# Mutations in a minibinder against a rosid cytochrome P450

A glutamine stands out at this site on a rosid cytochrome P450, its polar amide set among largely hydrophobic helical residues. A 64-residue minibinder was modelled against this surface.

Target sequence: MQLLLESTMSDQNLGKDFSKQFVVDNCKNIYFAGHETTAVAASWCLMLLALHPEWQTRIRTEVAEHCPNSIPNADSLPLFKTMTMVIQEVLRLYPAGAFVSRETYEDIQIGNLNVPKGVCLWTLIPTLHRDPEIWGPDANEFKPERFSEGVSKACKFPQAYVPFGLGTRLCLGKNFAMVQLKVVLALIISKFSFSLSPSYRHSPAYRMIVVPGHGVYILIQKI

Starting binder sequence: SEARVLIVTLSVEPDVDDGDFIFRWRLRLEDPDDDDDDVEELNITIRFHLDDDGRIHFTVRLEN

Modelled complex:
């Protein structure tokens, strides 16, 4: 678990200013509140991988190469670069959080608007994640390769990528979610080959998070 | 080839045990035609342990 520990220590202001018990208590609260969002994110991953068999095949190959006969662990997860790009792109299109707020610390101009200091701006995360001025003309397409050189190269501002919204303020909670998604997807994709069912009806719904309103229907073949 | 339409349900149940964070994932594959013989499950338990040095360890257990 050294990767998760190092990320946690470098990114947590709360860890610097608070006791270990406060950090543990905040991880409990944030993570328990966010467990449903992680399951929803995994469901969107399954849907998009079913729709894009070339990416499903690439991830399956990647998992087989780095974790051929064992359960994913701390040594194998960092090697899943293709899976990471896929998860990042899934969460861009179907983020786990619904909105983000930012407060201006000086007068700024946003397009034609002059925004004074101290204004709180609320943005729906899906709108932010699909803005072609931020992501380019293919902003509505599933293109995991946009993350091949990291978030900062994928979009105009790294602050525009907020897949977990306000519910994952601690870096630890974000890392827990990513570990779970990688482990679960690696295990599922190692056991099954799947495609999108003709019975699937795409109905994204807002219920504090974006969910598949009619569930995920797939055709599955055990491999 | 098996061209079966299955509903995928992916859920997670959180727990705390002896200071560890436990996440019990359940994948269910159900036939929408209500056939009991078509249910398959995959159960994945991910356990996070925070040691005294602040390091985070996880273990994965796969059932079925």

The glutamine, target Gln180, formed a hydrogen bond with binder Trp25. The binder's four strands presented side chains to the target's helices, and the first also paired with the backbone of target Val216 and Ile218. All structures and outcomes described here were computed, and none was measured. Each mutant was made from, and compared with, the best design so far.

## 1. V60A

V60A shortened a fourth-strand valine that rested against target Ile71 and Val183. Predicted binding was essentially unchanged, and the starting design was kept. Alanine only grazed these residues, but binder Phe58 now reached Val183, perhaps compensating.

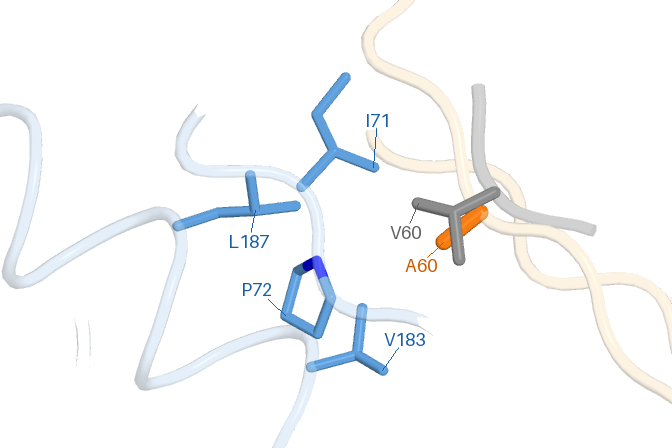
V60A near target Ile71, Pro72 and Val183, with the old side chain gray, the new one orange and target residues blue. Dashes in these pictures mark polar contacts in a single prediction; a bond that most other predictions lack is treated as absent in the text.

## 2. R55H

R55H replaced a fourth-strand arginine that brushed target Leu5. Predicted affinity fell, and the mutation was dropped. Histidine made no lasting contact, and the binder shifted, losing its backbone hydrogen bonds to target Val216 and Ile218. Arginine's faint contact did not explain this rearrangement.

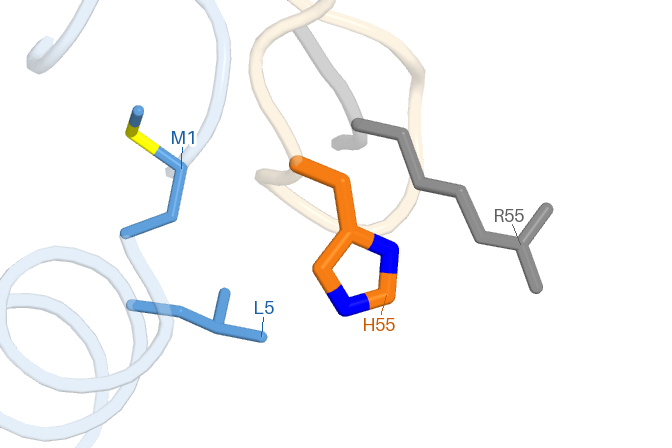
R55H with target Met1 and Leu5.

## 3. A3G and P14R

A3G altered a loop alanine that skimmed target Leu219, while P14R replaced a first-strand proline lying against target Phe32 and His35. Predicted binding was far weaker, and neither was retained.

Gly3 had no stable partner, while Arg14 met target Cys27 and formed a backbone hydrogen bond to target Tyr31. The binder moved and its strand pairing broke. Both mutations loosen the backbone, a plausible cause, although their effects were not separated.

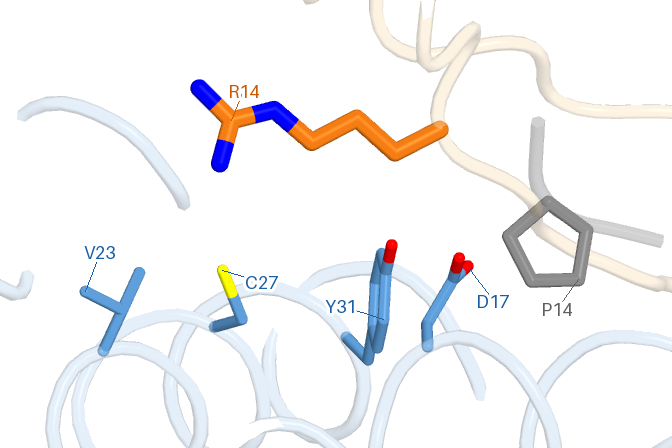
P14R near target Cys27 and Tyr31, with the old binder superimposed on the new pose.

## 4. L6I and R55K

L6I changed the first-strand residue whose backbone paired with target Ile218, and R55K changed the arginine near target Leu5. The pair was predicted to be tolerated but was not adopted. Ile6 preserved the pairing and reached target Ile220. Lys55, like histidine, lacked a steady contact, so positive charge may have mattered more there than touching the target.

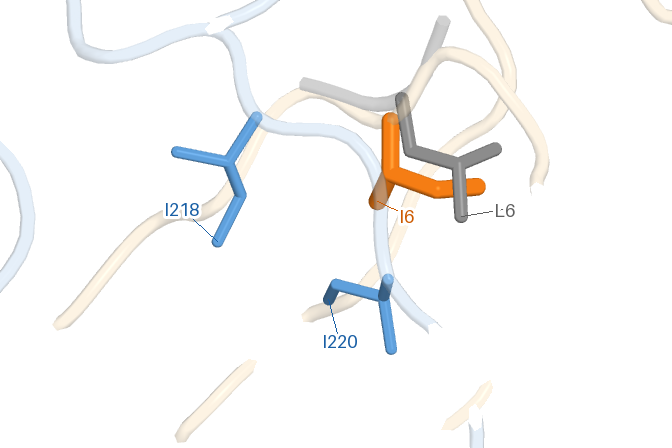
L6I beside target Ile218 and Ile220.

## 5. I56V

I56V trimmed a fourth-strand isoleucine that touched target Met1, Leu172 and Phe176. Predicted affinity held level, leaving the starting design in place. Valine retained only Phe176, suggesting that the other contacts were dispensable.

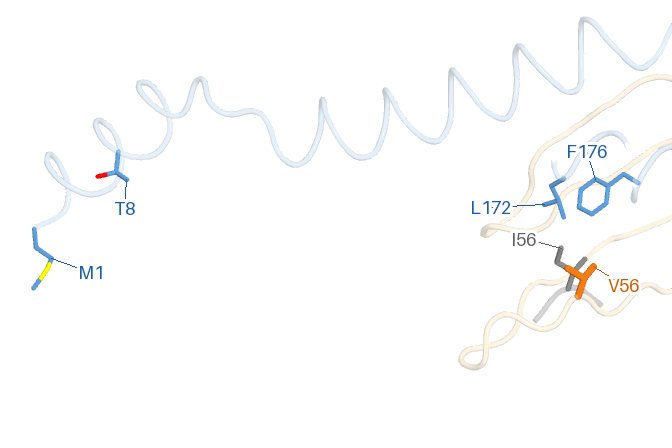
I56V with target Met1, Leu172 and Phe176.

## 6. F21W and I44V

F21W enlarged a second-strand ring lying against target Cys27, Lys28 and Phe176. I44V shortened a third-strand residue touching target Val184 and Leu187. The combination was predicted to be damaging and was discarded.

Trp21 contacted target Ile30 and Phe176, while Val44 kept only Leu187. The binder shifted and lost its strand pairing. Either the bulkier ring or the thinner packing could have unseated it.

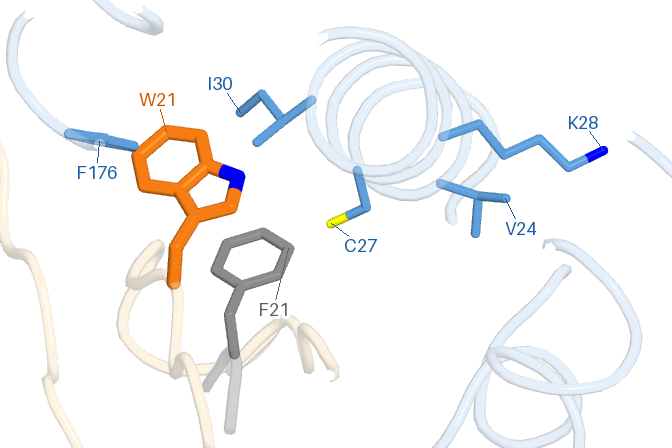
F21W among target Cys27, Lys28, Ile30 and Phe176.

## 7. D51Y and F58I

D51Y replaced a third-strand aspartate with no regular target partner, and F58I removed a fourth-strand ring touching target Asn73, Ala74, Leu77 and Val179. Predicted binding was similar, so neither was carried forward. Tyr51 remained unengaged and Ile58 held only Val179, implying that a smaller hydrophobic residue could suffice there.

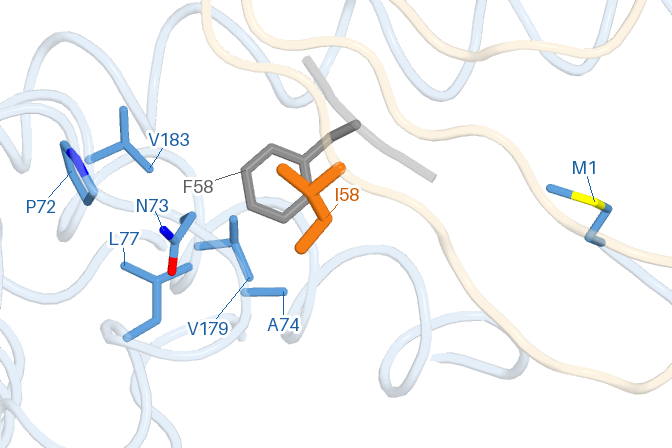
F58I with target Asn73, Ala74, Leu77 and Val179.

## 8. F23R and I46S

Both mutated residues lay against target Gln180: second-strand Phe23 also touched target Tyr31, and third-strand Ile46 touched target Val183. With F23R and I46S, predicted affinity fell sharply, and the mutant was set aside.

Arg23 hydrogen-bonded to the Tyr31 backbone and lay against target His35 and Gln180, while Ser46 hydrogen-bonded to Gln180. These bonds probably could not repay the loss of hydrophobic packing and the cost of taking polar groups out of water.

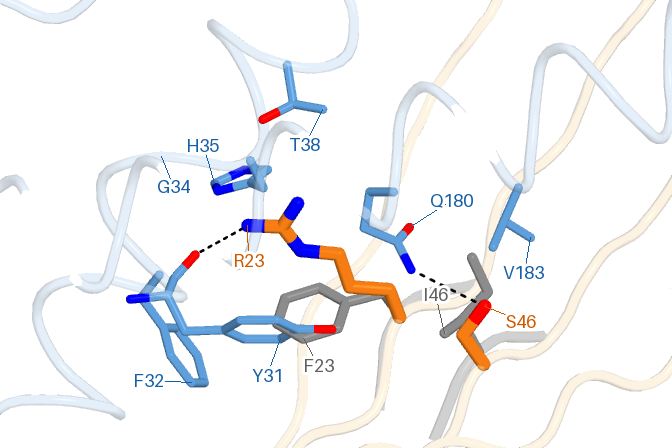
F23R and I46S near target Tyr31, His35, Gln180 and Val183.

## 9. L6A and V12N

In the first strand, L6A shortened the residue paired with target Ile218, and V12N replaced a valine resting on target His35. Predicted binding was stronger, and this mutant became the best design so far.

Ala6 maintained the pairing, and Asn12 hydrogen-bonded to target Gln180 and the backbone of His35. Binder Ser1 also gained hydrogen bonds to target Gln221 and Lys222. The bridging amide offered a possible explanation, but neither mutation was tested alone.

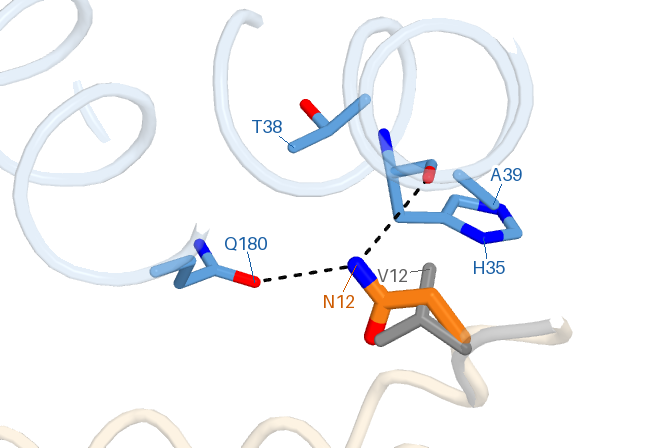
V12N with target His35, Thr38, Ala39 and Gln180.

## 10. L29F

L29F enlarged a second-strand leucine that touched target Phe192 and Ile220. Predicted affinity rose, making this the best design so far. The ring lay against target Leu46, Ile218 and Ile220, while binder Ala3, Val8 and Leu10 gained contacts with target Gln221, Leu46 and Ser43, respectively. Phenylalanine probably filled the hydrophobic space between the target's helix and strand more completely.

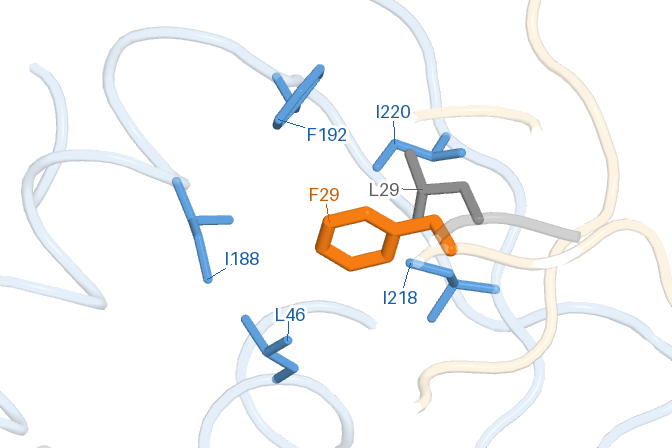
L29F among target Leu46, Phe192, Ile218 and Ile220.

## 11. N12A and E40F

N12A removed the amide bridging target His35 and Gln180, and E40F replaced a third-strand glutamate lying against target Phe192 and Lys222. Predicted binding hardly changed, and neither was adopted.

Ala12 made only glancing contacts, whereas Phe40 added target Ile220 and Gln221. Either the new packing offset the lost hydrogen bonds, or those bonds had contributed little.

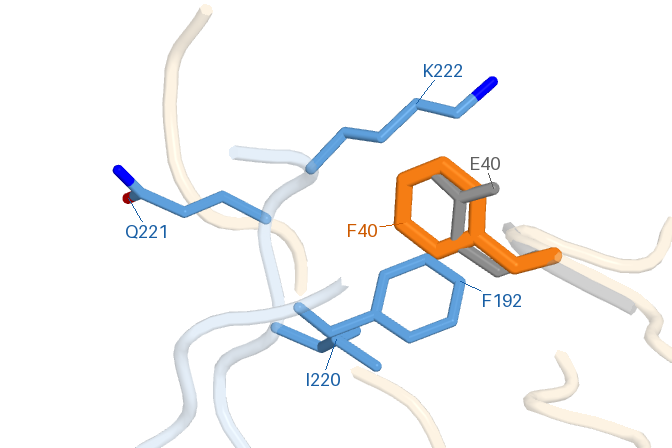
E40F with target Phe192, Ile220, Gln221 and Lys222.

## 12. I56M and T59Q

In the fourth strand, I56M changed a residue touching target Leu172 and Phe176, and T59Q changed one grazing target Ser7. The pair was predicted to be tolerated, without displacing the best design so far. Gln59 found no steady partner. Met56, like valine earlier, kept only Phe176, which again appeared sufficient.

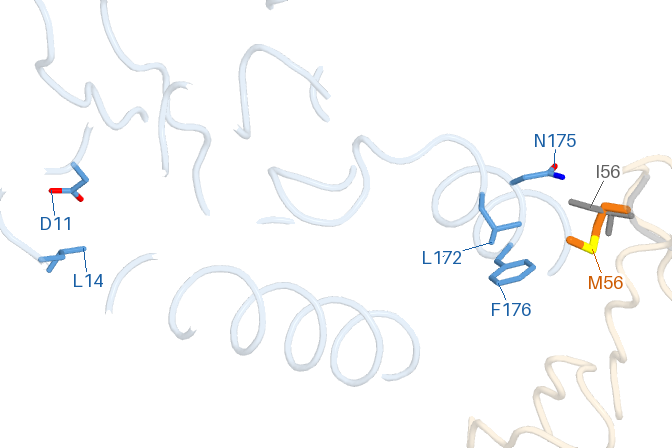
I56M near target Leu172, Asn175 and Phe176.

## 13. L27F and F48L

L27F enlarged a second-strand leucine seated on target Val184 and Ile188, while F48L removed a third-strand ring touching target Phe176, Val179 and Gln180. Together they were predicted to be severely damaging and were rejected.

Leu48 retained only Phe176. Phe27 contacted target Leu46, Ile188, Phe192 and Ile220, while binder Val8 and Phe29 lost Leu46. Crowding around binder position 27, a gap at 48, or both may have been responsible.

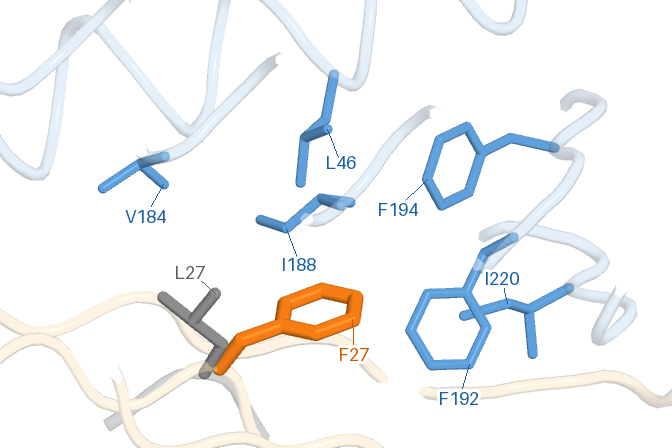
L27F among target Leu46, Val184, Ile188, Phe192 and Ile220.

## 14. A6Y

A6Y placed a ring on the first-strand residue paired with target Ile218. Predicted binding was weaker, so alanine stayed. Tyr6 kept the pairing and reached target Ile220, but binder Val8 lost its packing against target Leu46 and Val216, and binder Ala3 left target Gln221. Since isoleucine had reached Ile220 without evident cost, tyrosine's greater bulk may have disturbed the strand.

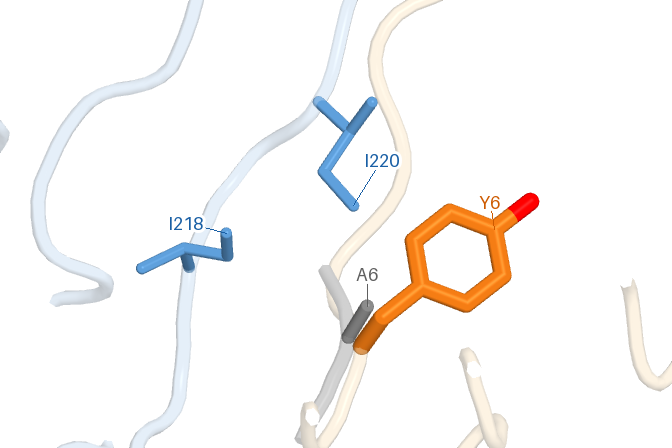
A6Y beside target Ile218 and Ile220.

## 15. L50I

L50I altered the branching of a third-strand leucine touching target Val23. Predicted affinity was about the same, and leucine was retained. Isoleucine met target Leu172 instead, apparently an even exchange of hydrophobic contacts.

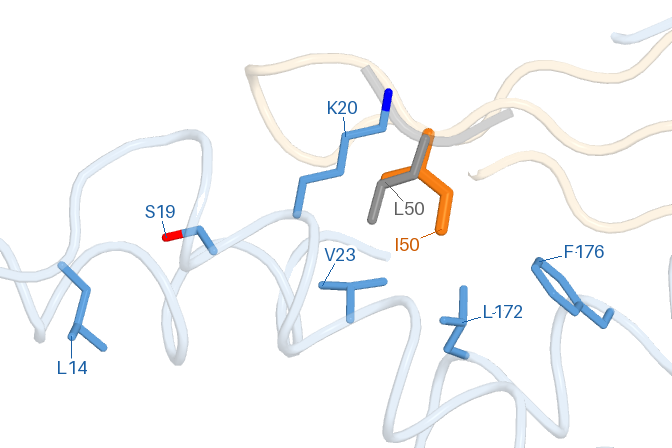
L50I near target Val23 and Leu172.

## The final design and the target's preferences

The best design overall was mutant 10, which carried L6A, V12N and L29F. Its predicted binding was far stronger than that of the starting design, and its interface was modelled with confidence.

Final binder sequence: SEARVAIVTLSNEPDVDDGDFIFRWRLRFEDPDDDDDDVEELNITIRFHLDDDGRIHFTVRLEN

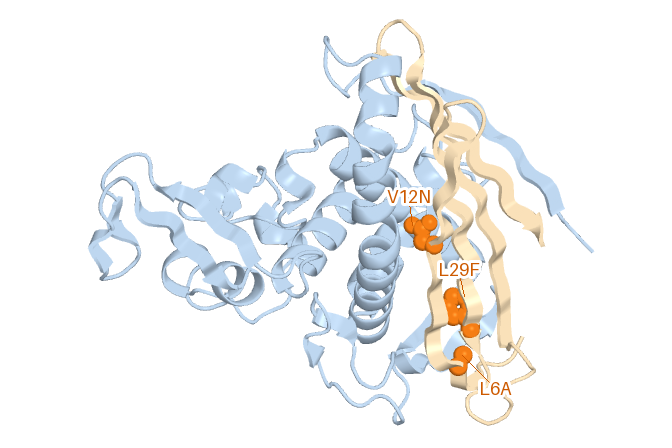
The final complex, with the target pale blue, the binder pale orange and the side chains changed by L6A, V12N and L29F as orange spheres.

The predictions favored backbone pairing of binder positions 4, 6 and 8 with target Ile220, Ile218 and Val216, alongside a broad hydrophobic face. On that face, binder Phe23, Trp25, Ile46 and Phe48 surrounded target Gln180, while binder Leu27 and Ile44 covered target Val184. Phenylalanine at binder position 29 was the only mutation predicted to be advantageous in isolation. Alanine at 6 and asparagine at 12 were favored together, although the need for the amide remained uncertain. Binder positions 50, 56, 58 and 60 accepted other nonpolar side chains.

The predictions disfavored tyrosine at binder position 6 and histidine at 55, where lysine was tolerated. Judged only as pairs, they also disfavored polar residues at 23 and 46, glycine at 3 with loss of Pro14, and added bulk at 21 or 27 with smaller residues at 44 or 48, respectively. Around the target's glutamine, the favored arrangement kept the hydrophobic packing and added hydrogen bonds beside it.